# A minibinder on the helical face of a transglycosylase SLT domain

The starting design was an 82-residue helical minibinder that lay against a bacterial transglycosylase SLT domain-containing protein, chiefly through its second and third helices. All structures and effects on binding described here were computed, not measured.

Target sequence: MGLKQTNKVRRELDLEPVDHVIRPGVPNVVGGQIGRWIAMAQTILKRRGVPLSKMNAHDIAILIRHESGGNPKAVNNWDSNAAAGTPSKGLMQTIGPTFNAYKLPGHGHILNPVDNIIAGVRYAIARYGSISNVPGVRAVKAGRPYVGY

Starting binder sequence: MSDFFDDFDEEDFESIEDLFESYSSKLEELLDQLHDLFKKMGFSDEEADELADKIIISVYENNPNSTELILDNLIYILDELQ

Folding the sequences together gives this model.
Amino acid sequence: MGLKQTNKVRRELDLEPVDHVIRPGVPNVVGGQIGRWIAMAQTILKRRGVPLSKMNAHDIAILIRHESGGNPKAVNNWDSNAAAGTPSKGLMQTIGPTFNAYKLPGHGHILNPVDNIIAGVRYAIARYGSISNVPGVRAVKAGRPYVGY
Amino acid sequence: MSDFFDDFDEEDFESIEDLFESYSSKLEELLDQLHDLFKKMGFSDEEADELADKIIISVYENNPNSTELILDNLIYILDELQ
């Protein structure tokens, strides 16, 4: 949606028109869906007191890539977690007990892309001190195969 | 090699980082303004944050191709109300 549509909405709301929009009909270069989900999760967490230095956006993206391939509905039915009745789910591949322990109030939907990232990031920070310290992230950044959380 | 980075695989890496930072700043401004509005309506700090979060997520879920447009206009409206 471009400048014309933006100013139509603004006029309907009795607002002054603008002369440009950040994304006027161009593909969303903020990383599409995944980048927007990361930004939402980071911003929500930052406003709850989590420092950005503990949740680097690029490092979150590494985890999402290797855990789910960017699919917010991903469910792993074939590993030991699934055999134990707690399959890994969502962008960060959290299991139900971990999700429930680390979700924020009001963010209780494990397959919601933002809620899943929030819980996964909080878990990673609690376990490793930061997203950057996750073993799989460190391995990938060193040119080695991803080894998970 | 580039997966999540397929969405970030634009050739202009500096431009992508600038847009991500601009988007994040817009989100923070909007969540702050929504929080303040809900506080004026009588909600607690926690309730105001939860409601503000739900609005942003709902905008994206229900308007994936128009999210930035809607967020821009919400910010402008909330600025007028403040």

Binder residues F20, Y23, L27, I56 and Y60 covered a largely nonpolar stretch of target helix around A39 and M40. Nearby, the binder's acidic side chains paired with the target's R36, K46, R47 and R48. Each candidate was made from the working design, the best so far, and compared with it.

## The central helix and the neighbouring loop

Predicted binding of the S24A candidate showed a loss relative to the starting design. S24, on binder helix 2, had grazed target A39 and T43; alanine grazed only T43, and the binder shifted. Such light contacts did not clearly explain the loss.

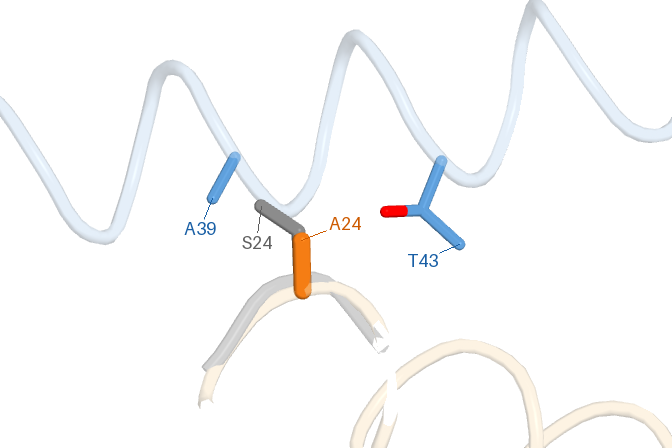
S24A beside target A39 and T43, with the old side chain gray, the new one orange and target residues blue. Throughout, dashed lines are the polar contacts of just the one model drawn; the description keeps to bonds found in a majority of the models.

The binder carrying D53M showed a large loss of predicted affinity. D53, on helix 3, had rested against target I44 and H107, forming a salt bridge with R48 and a hydrogen bond to H107. Uncharged methionine could replace neither polar interaction, which probably explains why the binder could no longer be placed reliably.

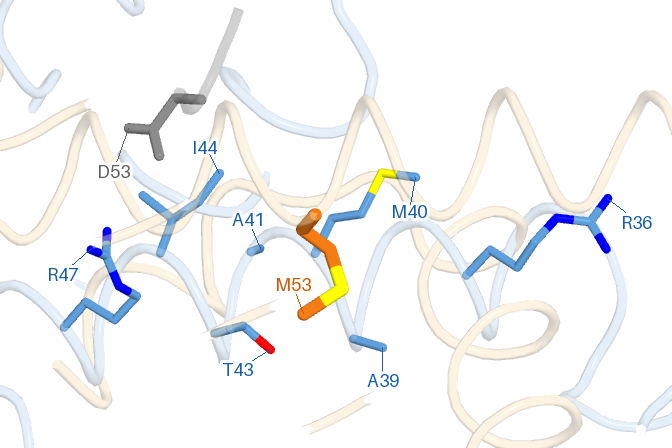
D53M laid onto the earlier pose, near target M40, T43, I44 and R47.

With E50I+N73L, the complex was predicted to form more readily. On helix 3, E50 had lain against target P105, whereas isoleucine covered both P105 and G106, a plausible fit for a nonpolar side chain. The binder shifted, and its K54 gained a hydrogen bond to the G106 backbone. On helix 4, leucine gave up N73's faint contact with target T6 and R10. Neither substitution could be credited separately, and both entered the working design.

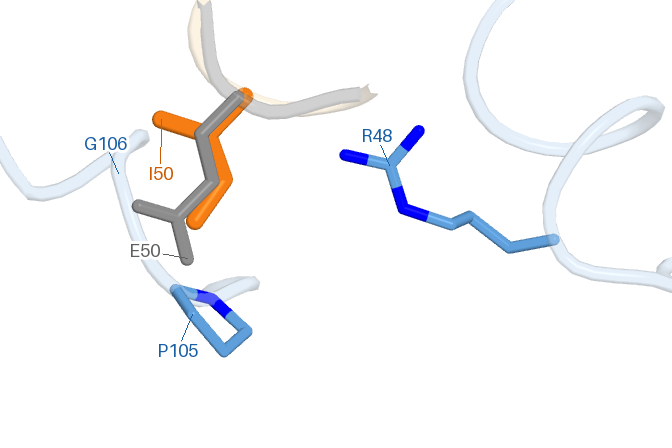
E50I near target R48, P105 and G106, with the old binder laid onto the new pose.

Predicted binding rose with Y23F, which was carried forward too. Both rings lay against target R36 and A39 from helix 2, so the contacts did not explain the gain. The tyrosine hydroxyl may have been costly to shield from water without a good hydrogen-bonding partner.

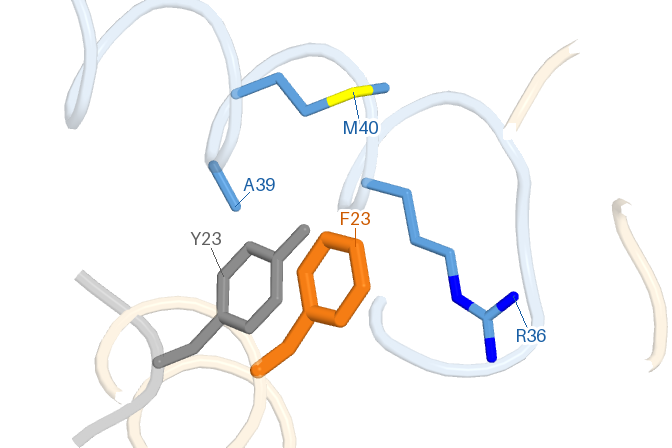
Y23F beside target R36, A39 and M40.

## The rim and its polar contacts

The N65D candidate was predicted to bind about as tightly as the working design and was not kept. Neither asparagine nor aspartate at this binder loop position held a steady target contact, so the added charge presumably faced solvent.

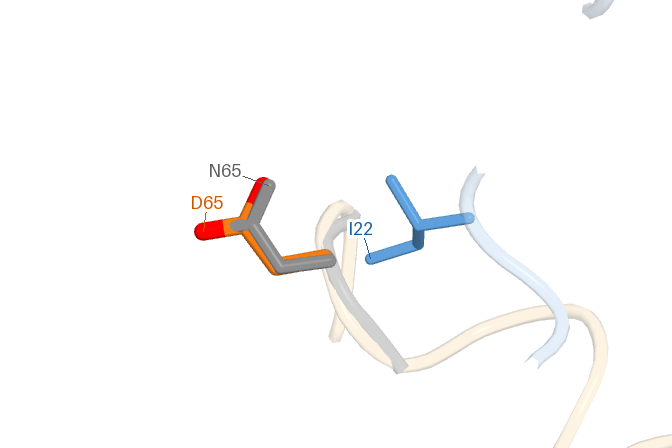
N65D near target I22, with the old binder laid onto the new pose.

Predicted affinity after E11R+D32P stood far below that of the working design, and the binder adopted a different pose. Position 11 had no stable contact either way, but proline removed D32's salt bridge with target R47. Lacking a backbone NH, proline may also have disrupted helix 2, although its effect was not separated from the charge reversal at 11.

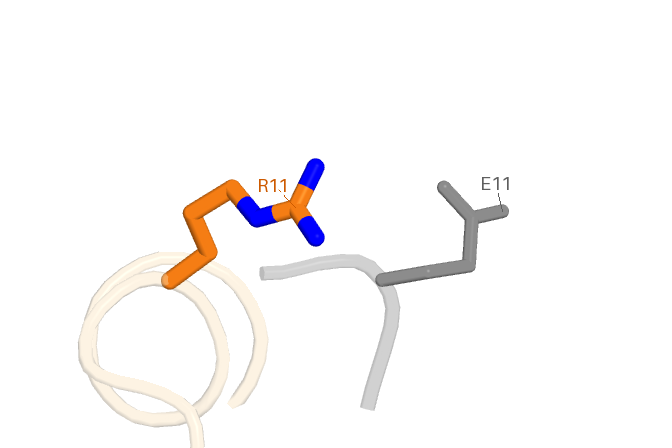
E11R, with the old binder laid onto the new pose and no target residue close enough to draw.

For E17V+E61N, the predicted result was a loss in binding. Position 17, on helix 2, stayed clear of the target. On helix 3, E61 had hydrogen-bonded to target N112, while the shorter asparagine only brushed W37 and N112. That lost bond or valine's poor fit in helices could have contributed.

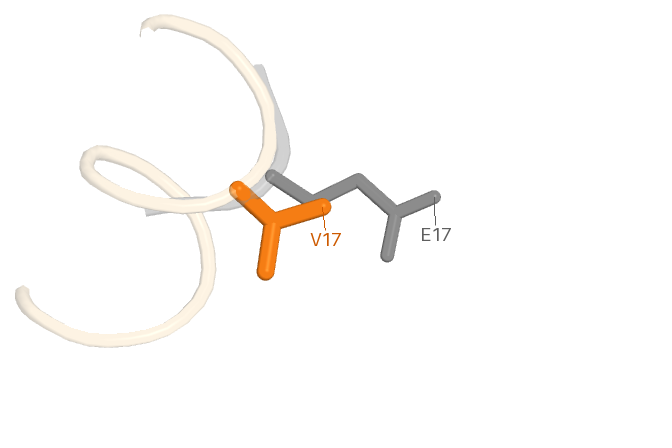
E17V, with the old binder laid onto the new pose and no target residue within drawing range.

The binder carrying F13Q+Y60A showed essentially no change in predicted affinity, and the working design stayed. Glutamine lost F13's slight contact with target H58. On helix 3, Y60 had spanned target Q33, R36, W37 and M40, while alanine reached only M40. Binder E61 also lost its bond to N112. The contacts did not explain this tolerance, but it showed that an extensively engaged side chain need not be indispensable.

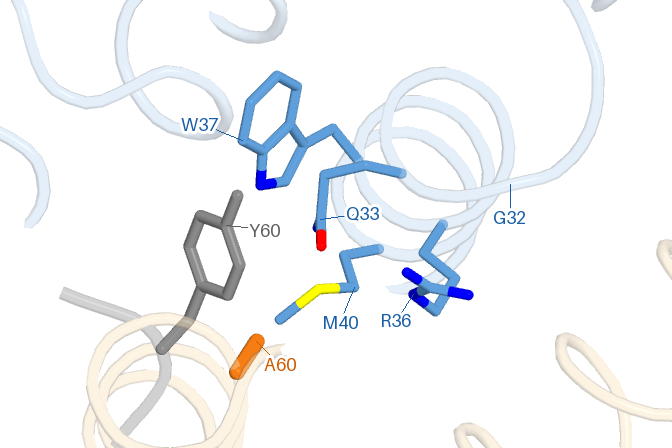
Y60A among target G32, Q33, R36, W37 and M40.

## The target's basic side chains

With E28D, the complex was predicted to form about as readily, and the substitution was left behind. Aspartate, though shorter, preserved the salt bridge from helix 2 to target K46, perhaps because lysine is flexible enough to follow.

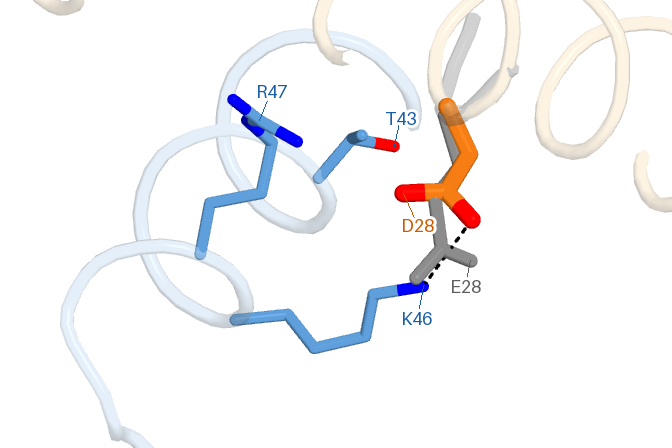
E28D near target T43, K46 and R47.

Predicted binding dropped sharply with E28D+L31F. The K46 salt bridge again survived, and since E28D alone had been neutral, L31F was the likely cause. L31 had nestled against target R47, with a backbone hydrogen bond to it. Phenylalanine touched T43, I44 and R47 but lost that bond, suggesting that its bulk pushed helix 2 out of position.

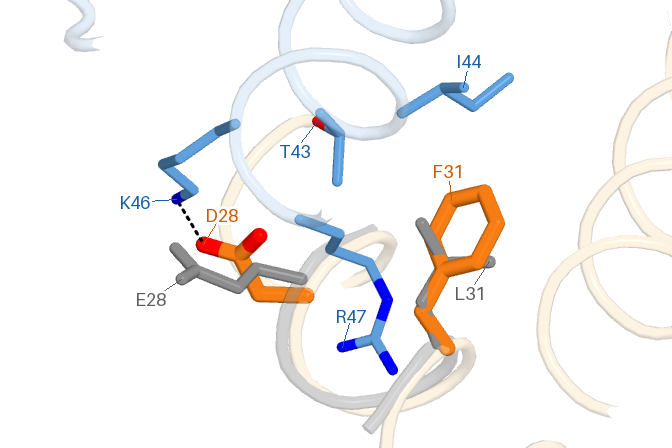
L31F and E28D beside target T43, I44, K46 and R47.

The E68K candidate was predicted to bind less tightly than the working design. E68, on helix 4, had formed a salt bridge with target R36; lysine found no lasting partner and was probably repelled by the arginine. As the binder moved, E28 settled against target T43, but I56 left target M40 and Y60 left target W37.

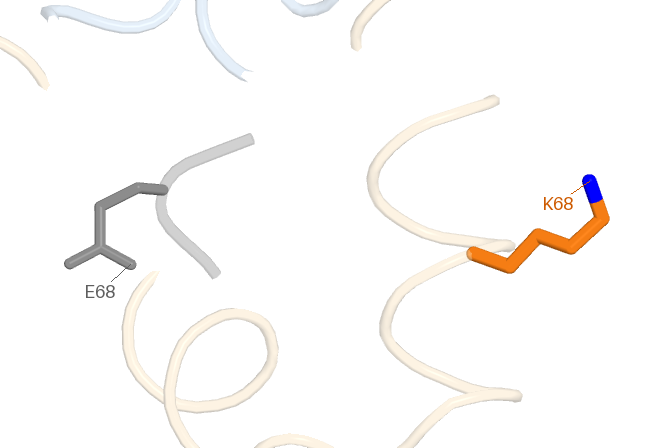
E68K, with the old binder laid onto the new pose and no target residue near enough to show.

## Nonpolar surfaces and their borders

Predicted affinity after F8W stood roughly level with the working design, which was retained. F8, in a binder loop, had leaned on target V26, whereas tryptophan made no consistent contact. This peripheral interaction apparently contributed little.

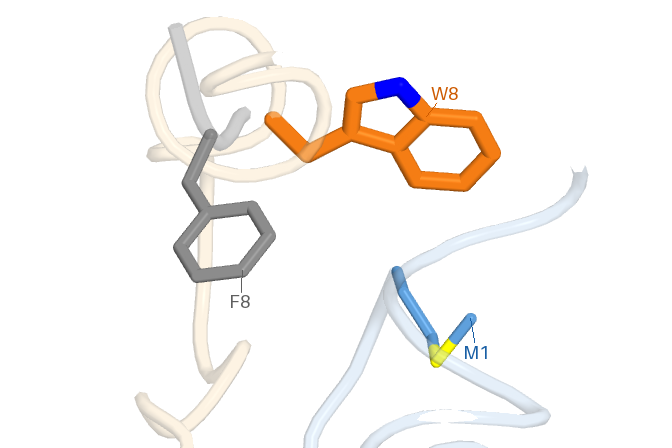
F8W near target M1, with the old binder laid onto the new pose.

For D9S+F20V, the prediction was weaker binding. Serine lost loop residue D9's glancing contact with target L3 and R23. On helix 2, valine met the same target residues as F20, namely G35, I38, A39 and A57, but may have filled the space less completely. Binder F8 gained contact with target V30, I34 and R65, while Y60 left target Q33. The loss could not be assigned to either substitution.

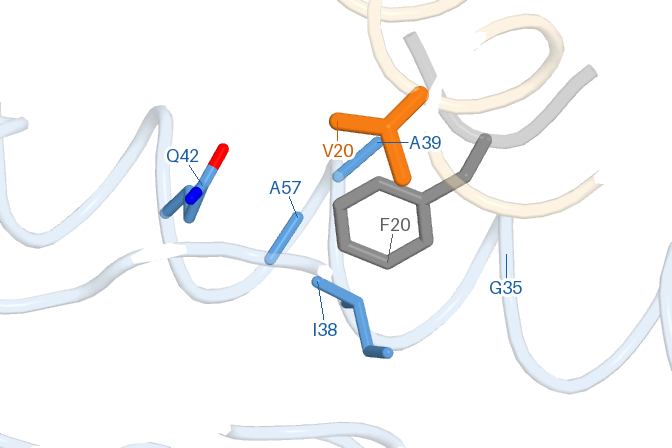
F20V among target G35, I38, A39, Q42 and A57, with the old binder laid onto the new pose.

The binder carrying E61F showed a large loss of predicted affinity. The hydrogen bond to target N112 gave way to a ring lying against W37, N112 and P113. Binder I57 replaced I56 against target M40, and E28 met target T43. Because the N112 bond had vanished harmlessly in F13Q+Y60A, the ring's bulk or the loss of negative charge seemed a likelier cause.

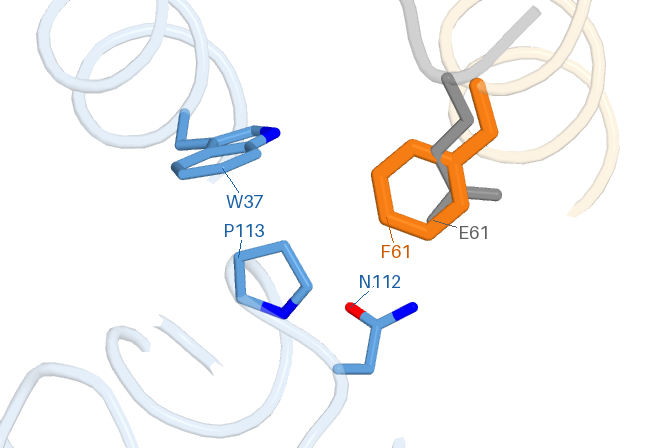
E61F against target W37, N112 and P113.

With L27R, the complex was predicted to form far less readily, and no dependable placement emerged. L27, on helix 2, had sat against target A39, M40 and T43. Arginine would have brought a long, charged side chain into this nonpolar centre, on a helix already rich in positive charge.

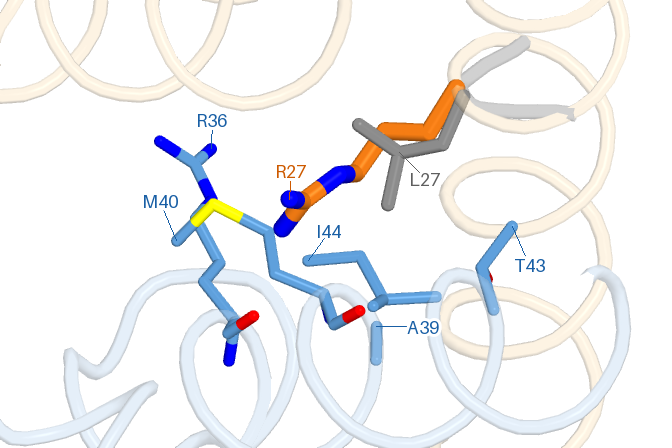
L27R laid onto the earlier pose, among target R36, A39, M40, T43 and I44.

Predicted binding stayed about level with I16F, which was not adopted. I16, on helix 2, had rested on target V29, while phenylalanine merely skimmed G35. This edge of the interface seemed to tolerate a ring without rewarding it.

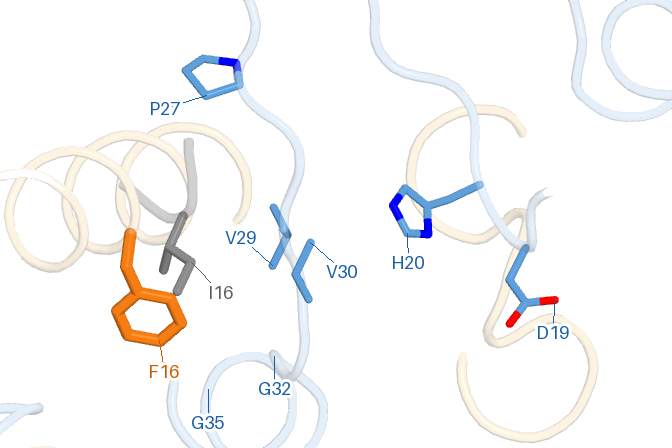
I16F near target P27, V29, V30, G32 and G35.

## The region around target K46, R47 and R48

The E28R candidate was predicted to bind about as tightly as the working design and was set aside. Arginine lost the salt bridge with target K46 and only just reached T43. Together with E28D, this suggested that the pairing added little, perhaps because it was exposed to water.

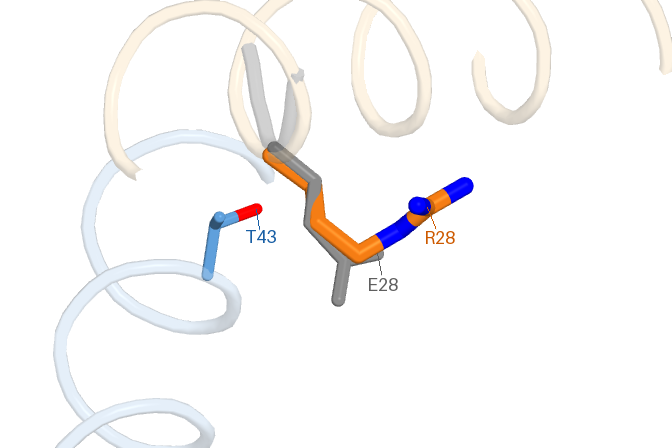
E28R near target T43, with the old binder laid onto the new pose.

Predicted affinity after D53M+I56W stood far below that of the working design, again without a credible pose. The substitutions removed D53's polar links to target R48 and H107 and put a bulky ring where I56 had met target M40. D53M alone had done similar damage, so tryptophan's own effect remained unknown.

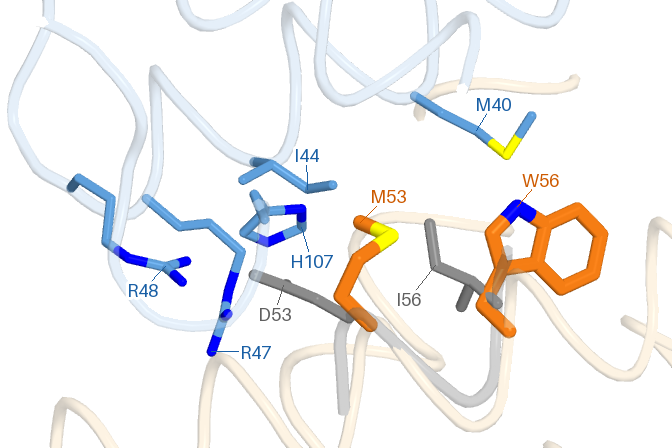
D53M and I56W laid onto the earlier pose, near target M40, I44, R47, R48 and H107.

## The resulting interface

The best design carried Y23F+E50I+N73L. Its predicted binding was far better than that of the start, and its interface was modelled with confidence.

Final binder sequence: MSDFFDDFDEEDFESIEDLFESFSSKLEELLDQLHDLFKKMGFSDEEADILADKIIISVYENNPNSTELILDLLIYILDELQ

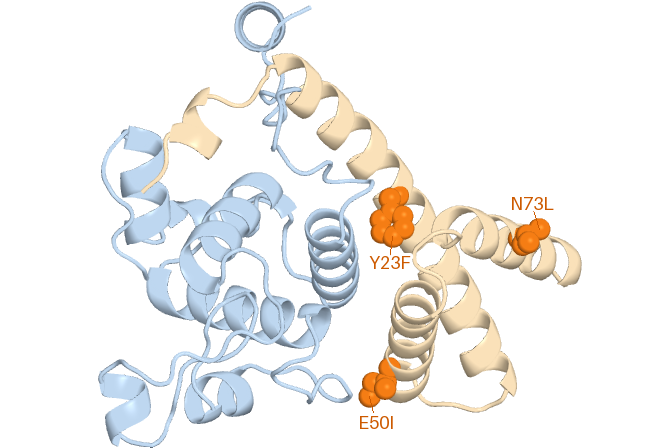
The final complex, with the target pale blue, the binder pale orange and side chains differing from the start as orange spheres.

The predictions favored a nonpolar centre over the target's A39 and M40, with leucine at binder position 27 and phenylalanine over tyrosine at 23. Leucine suited position 31, beside target R47. Acidic residues were favored at 53, facing target R48 and H107, at 68, facing R36, and at 61, near N112. Support for F20, D32 and I50, the last against the target's P105 and G106, came only from paired substitutions.

Binder positions 8, 16, 28 and 65 tolerated the changes tried, as did 13 and 60 together. The predictions argued against positive charge at 27 or 68, bulky rings at 31 or 61, alanine at 24, methionine at 53 and, less certainly, proline at 32. Overall they favored a snug nonpolar core bordered by well-placed acids, while simply touching more of the target brought no assured gain.